Mutating a minibinder against a DUF3630 family protein

The target was a DUF3630 family protein from Chitinophagaceae.

Target sequence: MNPTLRNHVGYNEAVLDDDASYEKFHRWADVIADKLKISFTKKLDDFEALYWDFIYKGTALTLSFNIFNGISVFPSLEEKSEHFENAAIAELVDALKDADPGEA

Starting binder sequence: MSVKEIIRELMPLEFSRLEKEFARKMQESGDPKFFFEFREEINELVDRVAEELDEENAERLREVFREYLDKVEEKVFQ

Predicted complex (target, then binder):
Amino acid sequence: MNPTLRNHVGYNEAVLDDDASYEKFHRWADVIADKLKISFTKKLDDFEALYWDFIYKGTALTLSFNIFNGISVFPSLEEKSEHFENAAIAELVDALKDADPGEA
Amino acid sequence: MSVKEIIRELMPLEFSRLEKEFARKMQESGDPKFFFEFREEINELVDRVAEELDEENAERLREVFREYLDKVEEKVFQ
């Protein structure tokens, strides 16, 4: 699945996969780290969910999955309508456009 | 209409942000009081979303989150 951009009441989300698994999450994490040249700054592991923070284009973003939502990236801070956060997500979608996390 | 579709349509990232904050608090402290705070936040969110649904879908949403919160509670207090 190619990443797609989704907007939620003034902020962008990059949808990477509508279905979630730990394996797919880790594959997307590897792709993101490699393609975007980032390191994850904080990793939260919880009940059937992962939330890994990173900095991209000076913006704090979260790579996420949980039991109800697929794998996505959204701004770590809850500051809606911020131009820089939305631009960073859009640039991320473009940068990952032809990425293929493959099989493990 | 599935409950996952309801969540994505009516509470796009609200659940994810609440769950992330709960996960952070449990990782930093592990204090079970954060489960009761999380449950209250989730119940408030579910109540608001359920008001936008017909009775059948409202009950389905409440049931899914009740089951989810029971599993979270079991894990917190195991």

Every structure and binding effect described here came from computational prediction, and none was measured.

Mutant 1. We began with p.Arg24Gln and p.Val72Ala in the binder. Arg24, on helix 2, lay against target Leu44, and Val72, on helix 4, against target Phe47. This mutant was predicted to be on par with the starting sequence, which remained the working design. Both replacements kept those contacts, and Gln24 added a hydrogen bond to target Lys42. The shorter side chains apparently still reached their hydrophobic partners.

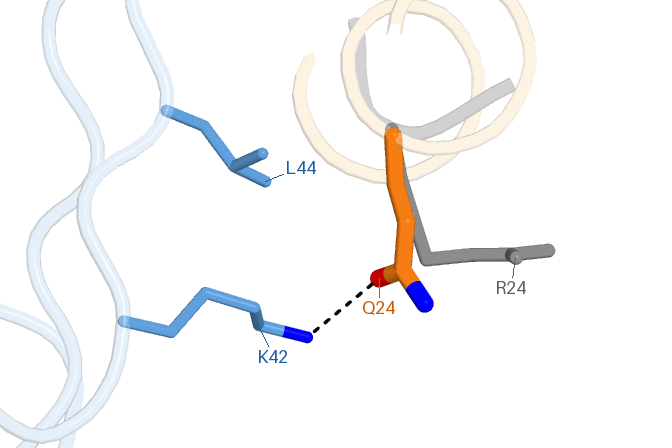
Binder p.Arg24Gln beside target Lys42 and Leu44, with the old side chain gray, the new one orange and target residues blue. Here and below, any dashes link polar atoms that lie close in one sampled model; some don't hold up in repeat predictions, and the text doesn't count them.

Mutant 2. Next came p.Phe15Trp and p.Lys20Trp, both on helix 2. Phe15 touched target Asn66 and Phe68. Lys20 lay along target Leu44, Tyr51 and Thr62, hydrogen-bonding to Thr62 and forming a salt bridge with Asp53. The pair appeared to impair predicted binding and was dropped. Trp15 kept the same partners, while Trp20 met target Tyr51, Phe74 and Ser76, and neighbouring contacts shifted. Losing the lysine's polar bonds was a plausible cause, though this mutant could not separate the two mutations.

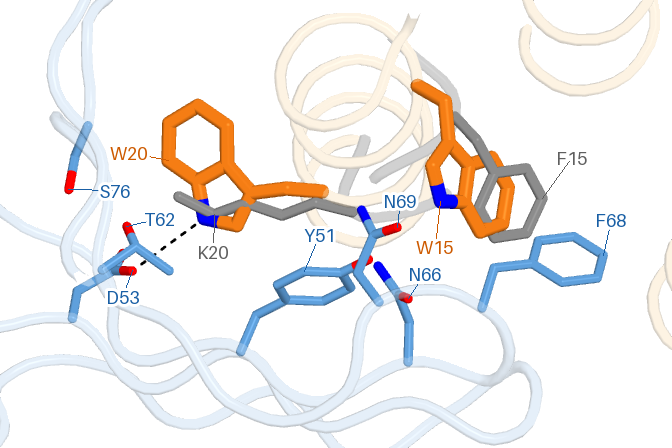
Binder p.Lys20Trp and p.Phe15Trp with target Tyr51, Asp53, Thr62, Asn66 and Phe68.

Mutant 3. Further along helix 2, p.Gln27Glu put a negative charge on a residue resting against target Leu44. Put simply, the binder was predicted to stick just as before, so Gln27 stayed. Glu27 kept the leucine contact and formed a salt bridge with target Lys42. Water competes for exposed charges, which may be why this pairing brought so little.

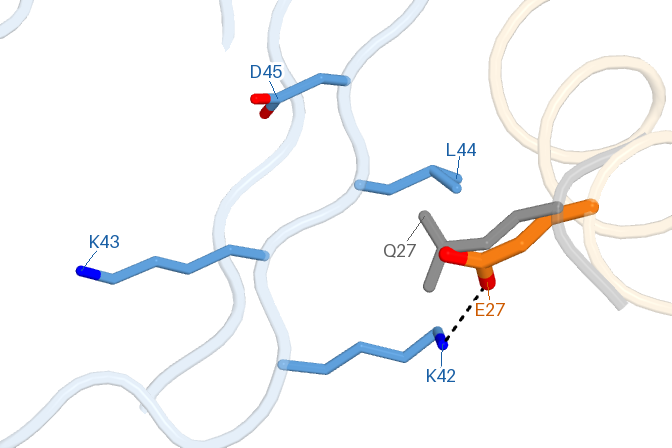
Binder p.Gln27Glu near target Lys42 and Leu44.

Mutant 4. Here p.Ile7Val and p.Glu19Asp each removed one carbon. Ile7, on helix 1, touched target Phe68. Glu19, on helix 2, leaned on and hydrogen-bonded to target Tyr51, close to the like charge of Asp46. The mutant's computed binding was level with the working design's, and it was not kept. Both new residues held their aromatic partners, Asp19 avoided the like charge, and binder Val3 and Lys4 came against target Phe68. Small gains and losses may have cancelled.

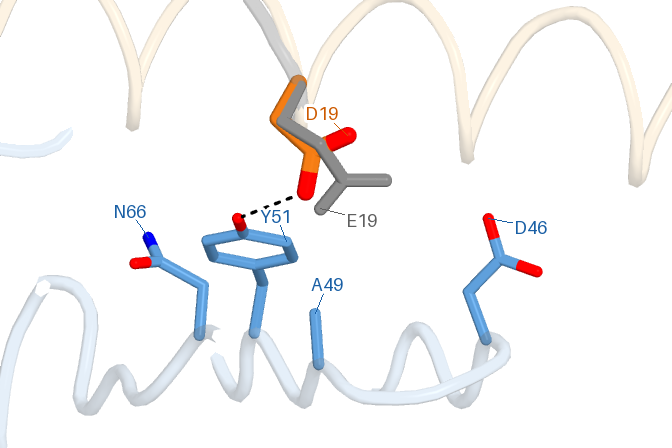
Binder p.Glu19Asp with target Asp46, Ala49, Tyr51 and Asn66.

Mutant 5. The mutation p.Arg17Phe replaced a helix 2 arginine that touched target Phe74 and Glu78 and hydrogen-bonded to the backbone of Pro75. It appeared to improve predicted binding, and this mutant became the working design. Phe17 settled among target Tyr11, Phe74 and Leu77, a largely hydrophobic patch that probably suited a ring better than a charge. Elsewhere, binder Ala23 moved from target Asp46 to Phe47, which Met26 also reached. Binder Lys20 left target Leu44, and Glu19 no longer sat close to target Asp46.

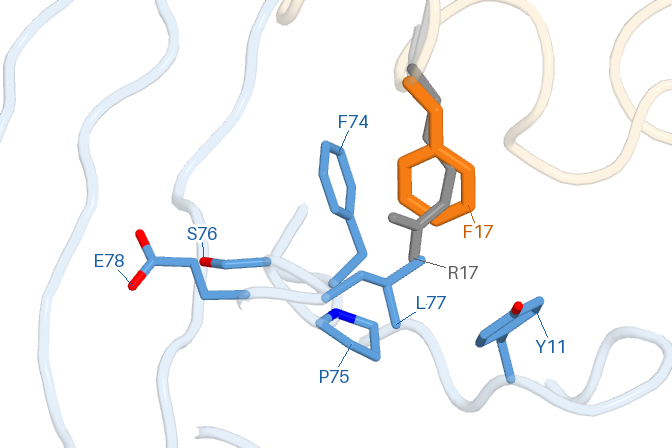
Binder p.Arg17Phe among target Tyr11, Phe74, Pro75, Leu77 and Glu78.

Mutant 6. With Phe17 in place, p.Ala23Met and p.Val49Ala were introduced. Ala23, on helix 2, touched only target Phe47, and binder Val49, on helix 3, had no lasting contact with the target. In the model, the pair made the binder stick more tightly, and both joined the working design. Met23 stretched across target Leu44, Asp45, Asp46, Phe47, Ala49 and Tyr51, although binder Met26 lost Phe47. The binder's new Ala49 stayed clear of the target. A flexible, nonpolar chain filling space that alanine left empty was an attractive explanation, but neither mutation was tested alone.

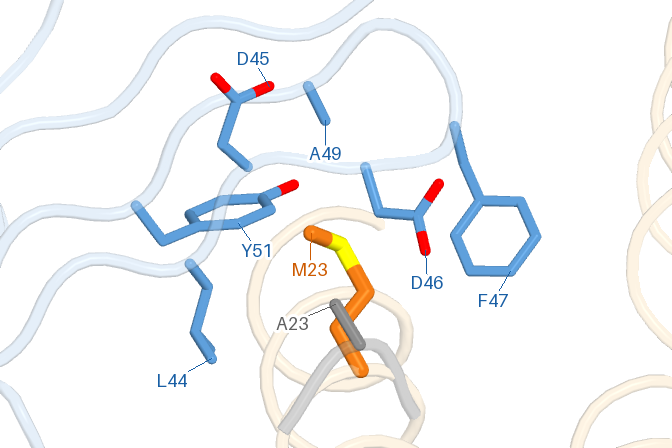
Binder p.Ala23Met with target Leu44, Asp45, Asp46, Phe47, Ala49 and Tyr51.

Mutant 7. Now p.Lys20Trp was tried by itself. The lysine still lay against target Tyr51 and Thr62, with its hydrogen bond to Thr62 and salt bridge to Asp53. The mutant was predicted to be a poorer binder than the working design and was set aside. Trp20 touched target Tyr51, Phe74, Ser76 and Leu77 and hydrogen-bonded to Asp53. Binder Arg24 gained a salt bridge to target Glu78, while Met23 lost target Ala49. As in mutant 2, a bulky neutral ring seemed a poor substitute for a positive charge reaching the aspartate and threonine.

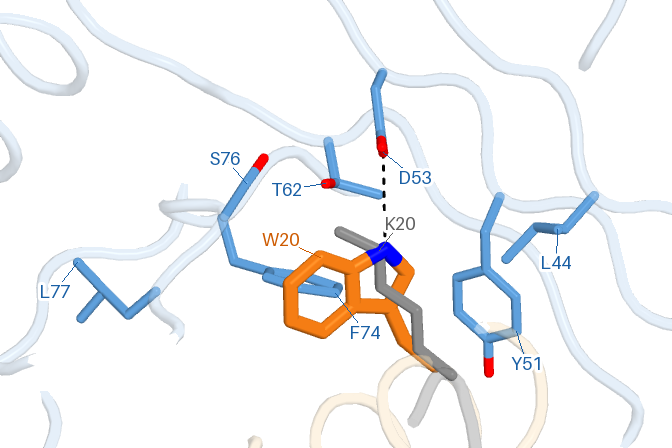
Binder p.Lys20Trp with target Tyr51, Asp53, Thr62, Phe74, Ser76 and Leu77.

Mutant 8. On helix 4, p.Lys71Arg altered a residue with no persistent target contact. It appeared to have no effect on predicted binding, and Lys71 was retained. Arg71 did reach target Glu48 to form a salt bridge. As with Glu27, an extra ion pair at the margin seemed to be worth little.

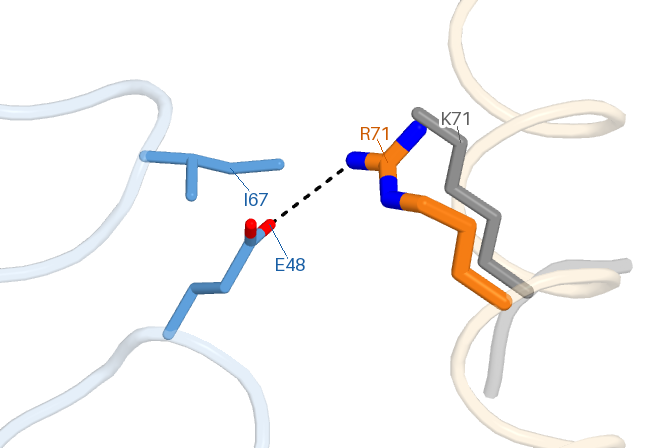
Binder p.Lys71Arg near target Glu48 and Ile67.

Mutant 9. The mutation p.Phe65Met changed a helix 4 ring that rested on target Phe68. The binder was expected to hold on as tightly as before, and the working design stood. Met65 touched the same phenylalanine, suggesting that this contact needed hydrophobic bulk but not necessarily an aromatic ring.

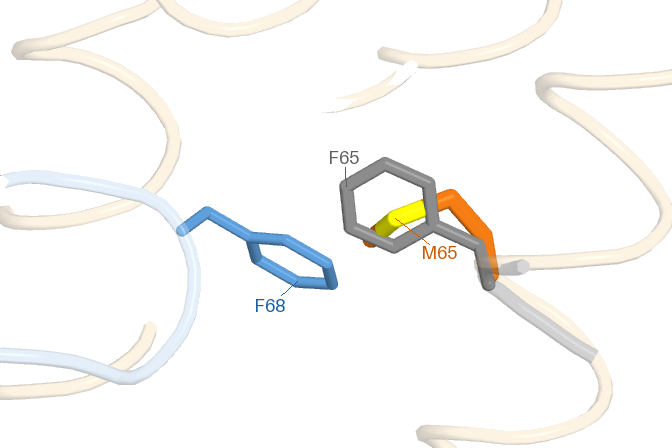
Binder p.Phe65Met against target Phe68.

Mutant 10. In the loop before helix 2, p.Pro12Gly removed a proline lying against target His8. The predictions put this mutant on par with the working design, and it was not adopted. Gly12 only grazed the histidine, while binder Arg8 gained contact with target Arg6. Either the proline contributed little, or that adjustment made up for it.

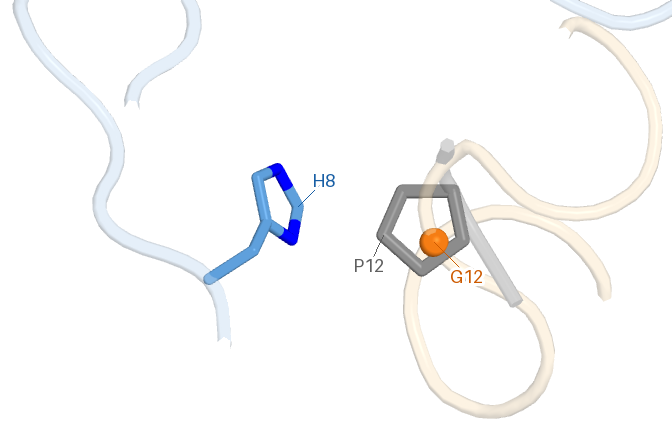
Binder p.Pro12Gly next to target His8.

Mutant 11. Then p.Lys71Arg returned together with p.Lys75Arg, also on helix 4. Lys71 had no stable partner, whereas Lys75 lay against target Phe47 and formed a salt bridge with Asp46. The pair appeared to leave computed binding unchanged, so both lysines stayed. Arg71 again paired with target Glu48, and Arg75 reproduced the lysine's interactions. Either long, positive side chain could apparently serve at position 75.

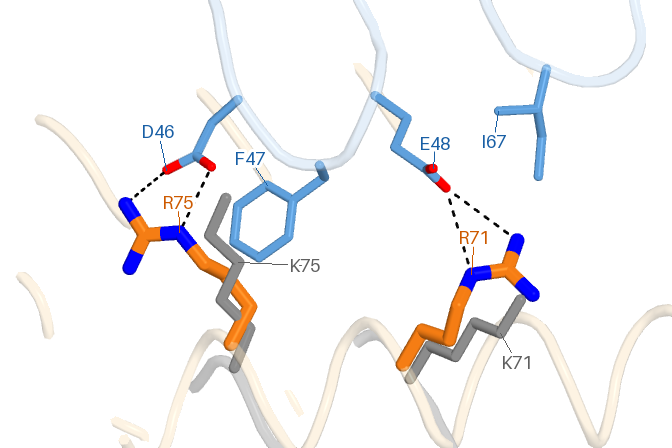
Binder p.Lys75Arg and p.Lys71Arg with target Asp46, Phe47, Glu48 and Ile67.

Mutant 12. Back on helix 2, p.Glu19Ala cut down the glutamate that leaned on and hydrogen-bonded to target Tyr51. Put simply, the modelled binder stuck less tightly, and the mutation was discarded. Ala19 hardly reached the tyrosine and could not bond to its hydroxyl, and binder Met23 lost contact with target Ala49. Both the glutamate's reach and its polar tip may have mattered.

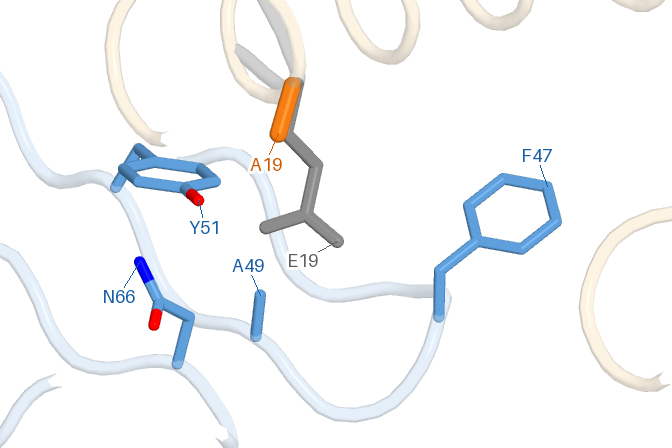
Binder p.Glu19Ala near target Phe47, Ala49, Tyr51 and Asn66.

Mutant 13. At the same position, p.Glu19Asp kept the charge of Tyr51's binder partner but shortened the chain. This was predicted to be a poorer binder than the working design, so Glu19 remained. Asp19 still touched and hydrogen-bonded to the target tyrosine, so the contacts did not explain the loss. The geometry may have been less favorable. Mutant 4 had tolerated this mutation, but alongside Val7 and in an earlier design where Glu19 sat close to target Asp46.

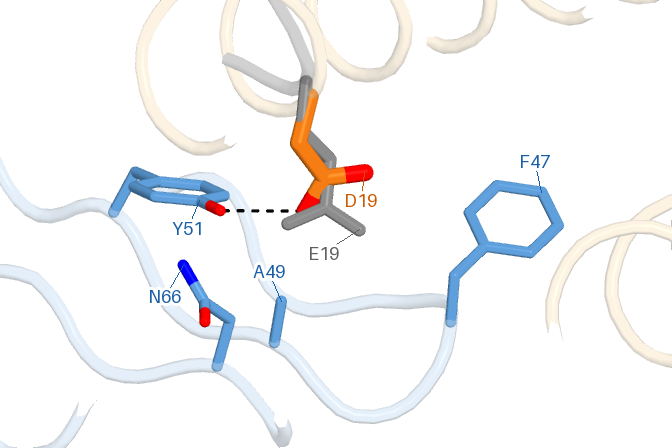
Binder p.Glu19Asp near target Phe47, Ala49, Tyr51 and Asn66.

Mutant 14. On helix 1, p.Lys4Arg replaced a lysine that only brushed target Ile67 and Phe68. It appeared to make no difference to predicted binding and was not carried forward. Arg4 hydrogen-bonded to the backbone of target Ile67, another peripheral polar contact that probably did little more than replace water.

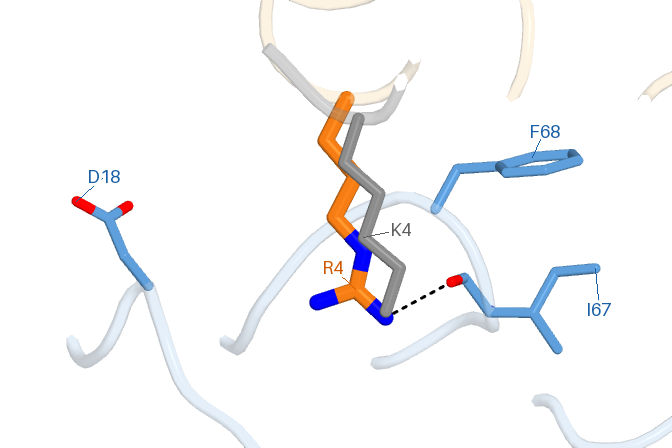
Binder p.Lys4Arg near target Asp18, Ile67 and Phe68.

Mutant 15. This mutant combined p.Phe65Met and p.Lys75Arg on helix 4. Phe65 touched target Phe68, and Lys75 engaged target Asp46 and Phe47. The binder was computed to stick much as before, leaving the working design in place. Met65 and Arg75 preserved those interactions, consistent with the tolerance seen in mutants 9 and 11.

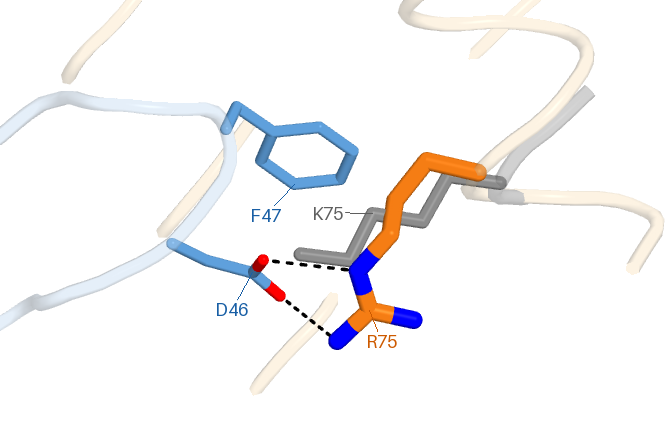
Binder p.Lys75Arg with target Asp46 and Phe47.

Mutant 16. Next, p.Ile7Ala was paired with p.Glu19Asp. Ile7 rested against target Phe68, and Glu19 touched and hydrogen-bonded to target Tyr51. The prediction was for a far poorer binder than the working design, and both were dropped. Asp19 kept its tyrosine interactions and binder Tyr68 gained a hydrogen bond to the backbone of target Phe47, but Ala7 scarcely met target Phe68. Because Asp19 alone had cost less, the further loss probably came from uncovering that ring.

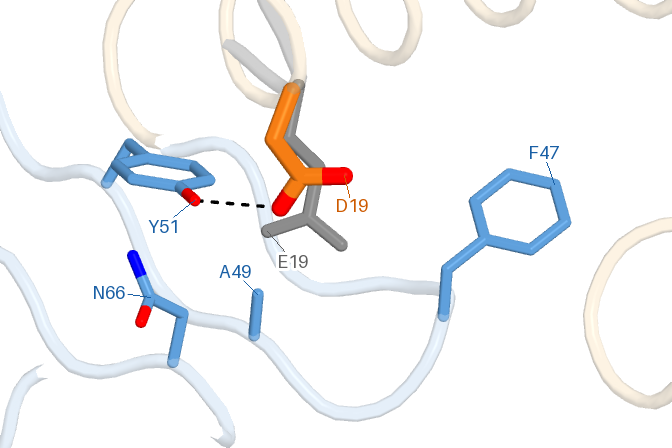
Binder p.Glu19Asp with target Phe47, Ala49, Tyr51 and Asn66.

Mutant 17. The mutation p.Val64Phe enlarged a helix 4 residue that also touched target Phe68. It appeared to impair predicted binding, so Val64 stayed. Phe64 kept that contact and added target Ile67, so lost contacts could not account for the result. The larger ring may have crowded a site already lined by binder Ile7, Phe15, Phe65 and Tyr68.

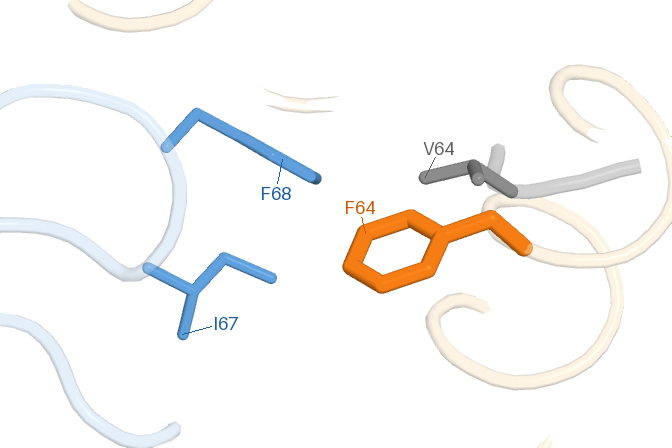
Binder p.Val64Phe against target Ile67 and Phe68.

Mutant 18. On helix 1, p.Lys4Leu came with p.Ile7Ser. Lys4 skimmed target Ile67 and Phe68, while Ile7 sat against Phe68. In the model, the pair made the binder stick less tightly, and it was not kept. Leu4 gained contact with target Phe68, but Ser7 made only glancing contact with that ring and Asn69. Although the mutations were not separated, this echoed mutant 16 and suggested that a nearby leucine could not replace hydrophobic bulk at position 7.

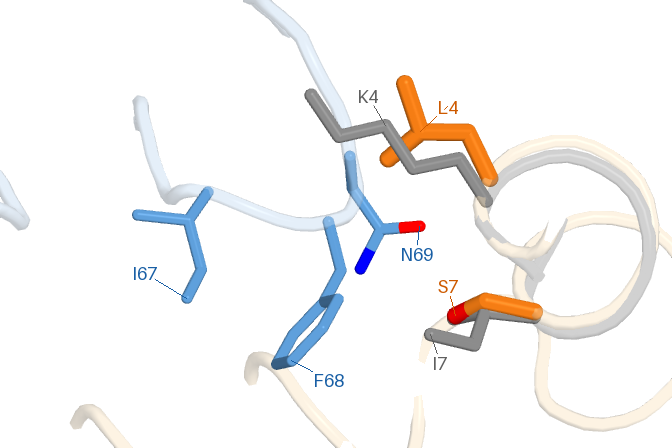
Binder p.Lys4Leu and p.Ile7Ser with target Ile67, Phe68 and Asn69.

The best design overall was mutant 6, carrying p.Arg17Phe, p.Ala23Met and p.Val49Ala. It was predicted to bind far better than the starting design, and its interface was modelled with confidence.

Final binder sequence: MSVKEIIRELMPLEFSFLEKEFMRKMQESGDPKFFFEFREEINELVDRAAEELDEENAERLREVFREYLDKVEEKVFQ

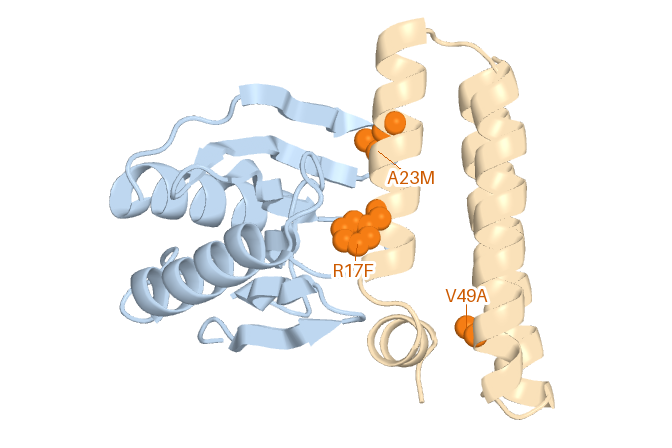
The final complex, with the target pale blue, the binder pale orange and the side chains that differ from the start as orange spheres.

So what did this target want? The predictions favored hydrophobic cover at three places. The patch of target Tyr11, Phe74 and Leu77 preferred phenylalanine to arginine at binder position 17. The stretch from target Leu44 to Tyr51 accommodated methionine at position 23, whose gain was seen only together with p.Val49Ala, while binder Phe22, Val72, Lys75 and Val76 flanked target Phe47. The loop residue Phe68 of the target was enclosed by binder positions 7, 15, 64, 65 and 68. There, the predictions favored a branched hydrophobe at 7 and valine over phenylalanine at 64, and accepted phenylalanine or methionine at 65.

Among polar contacts, the predictions favored binder Lys20 reaching target Asp53 and Thr62, and a full-length Glu19 meeting target Tyr51. Lysine and arginine served equally at binder position 75, beside target Asp46. The changes to avoid, by these predictions, were tryptophan at 20, shortening Glu19 in the improved design, alanine or serine at 7, and a large ring at 64. Extra hydrogen bonds or salt bridges from binder positions 4, 24, 27 and 71 brought no predicted gain.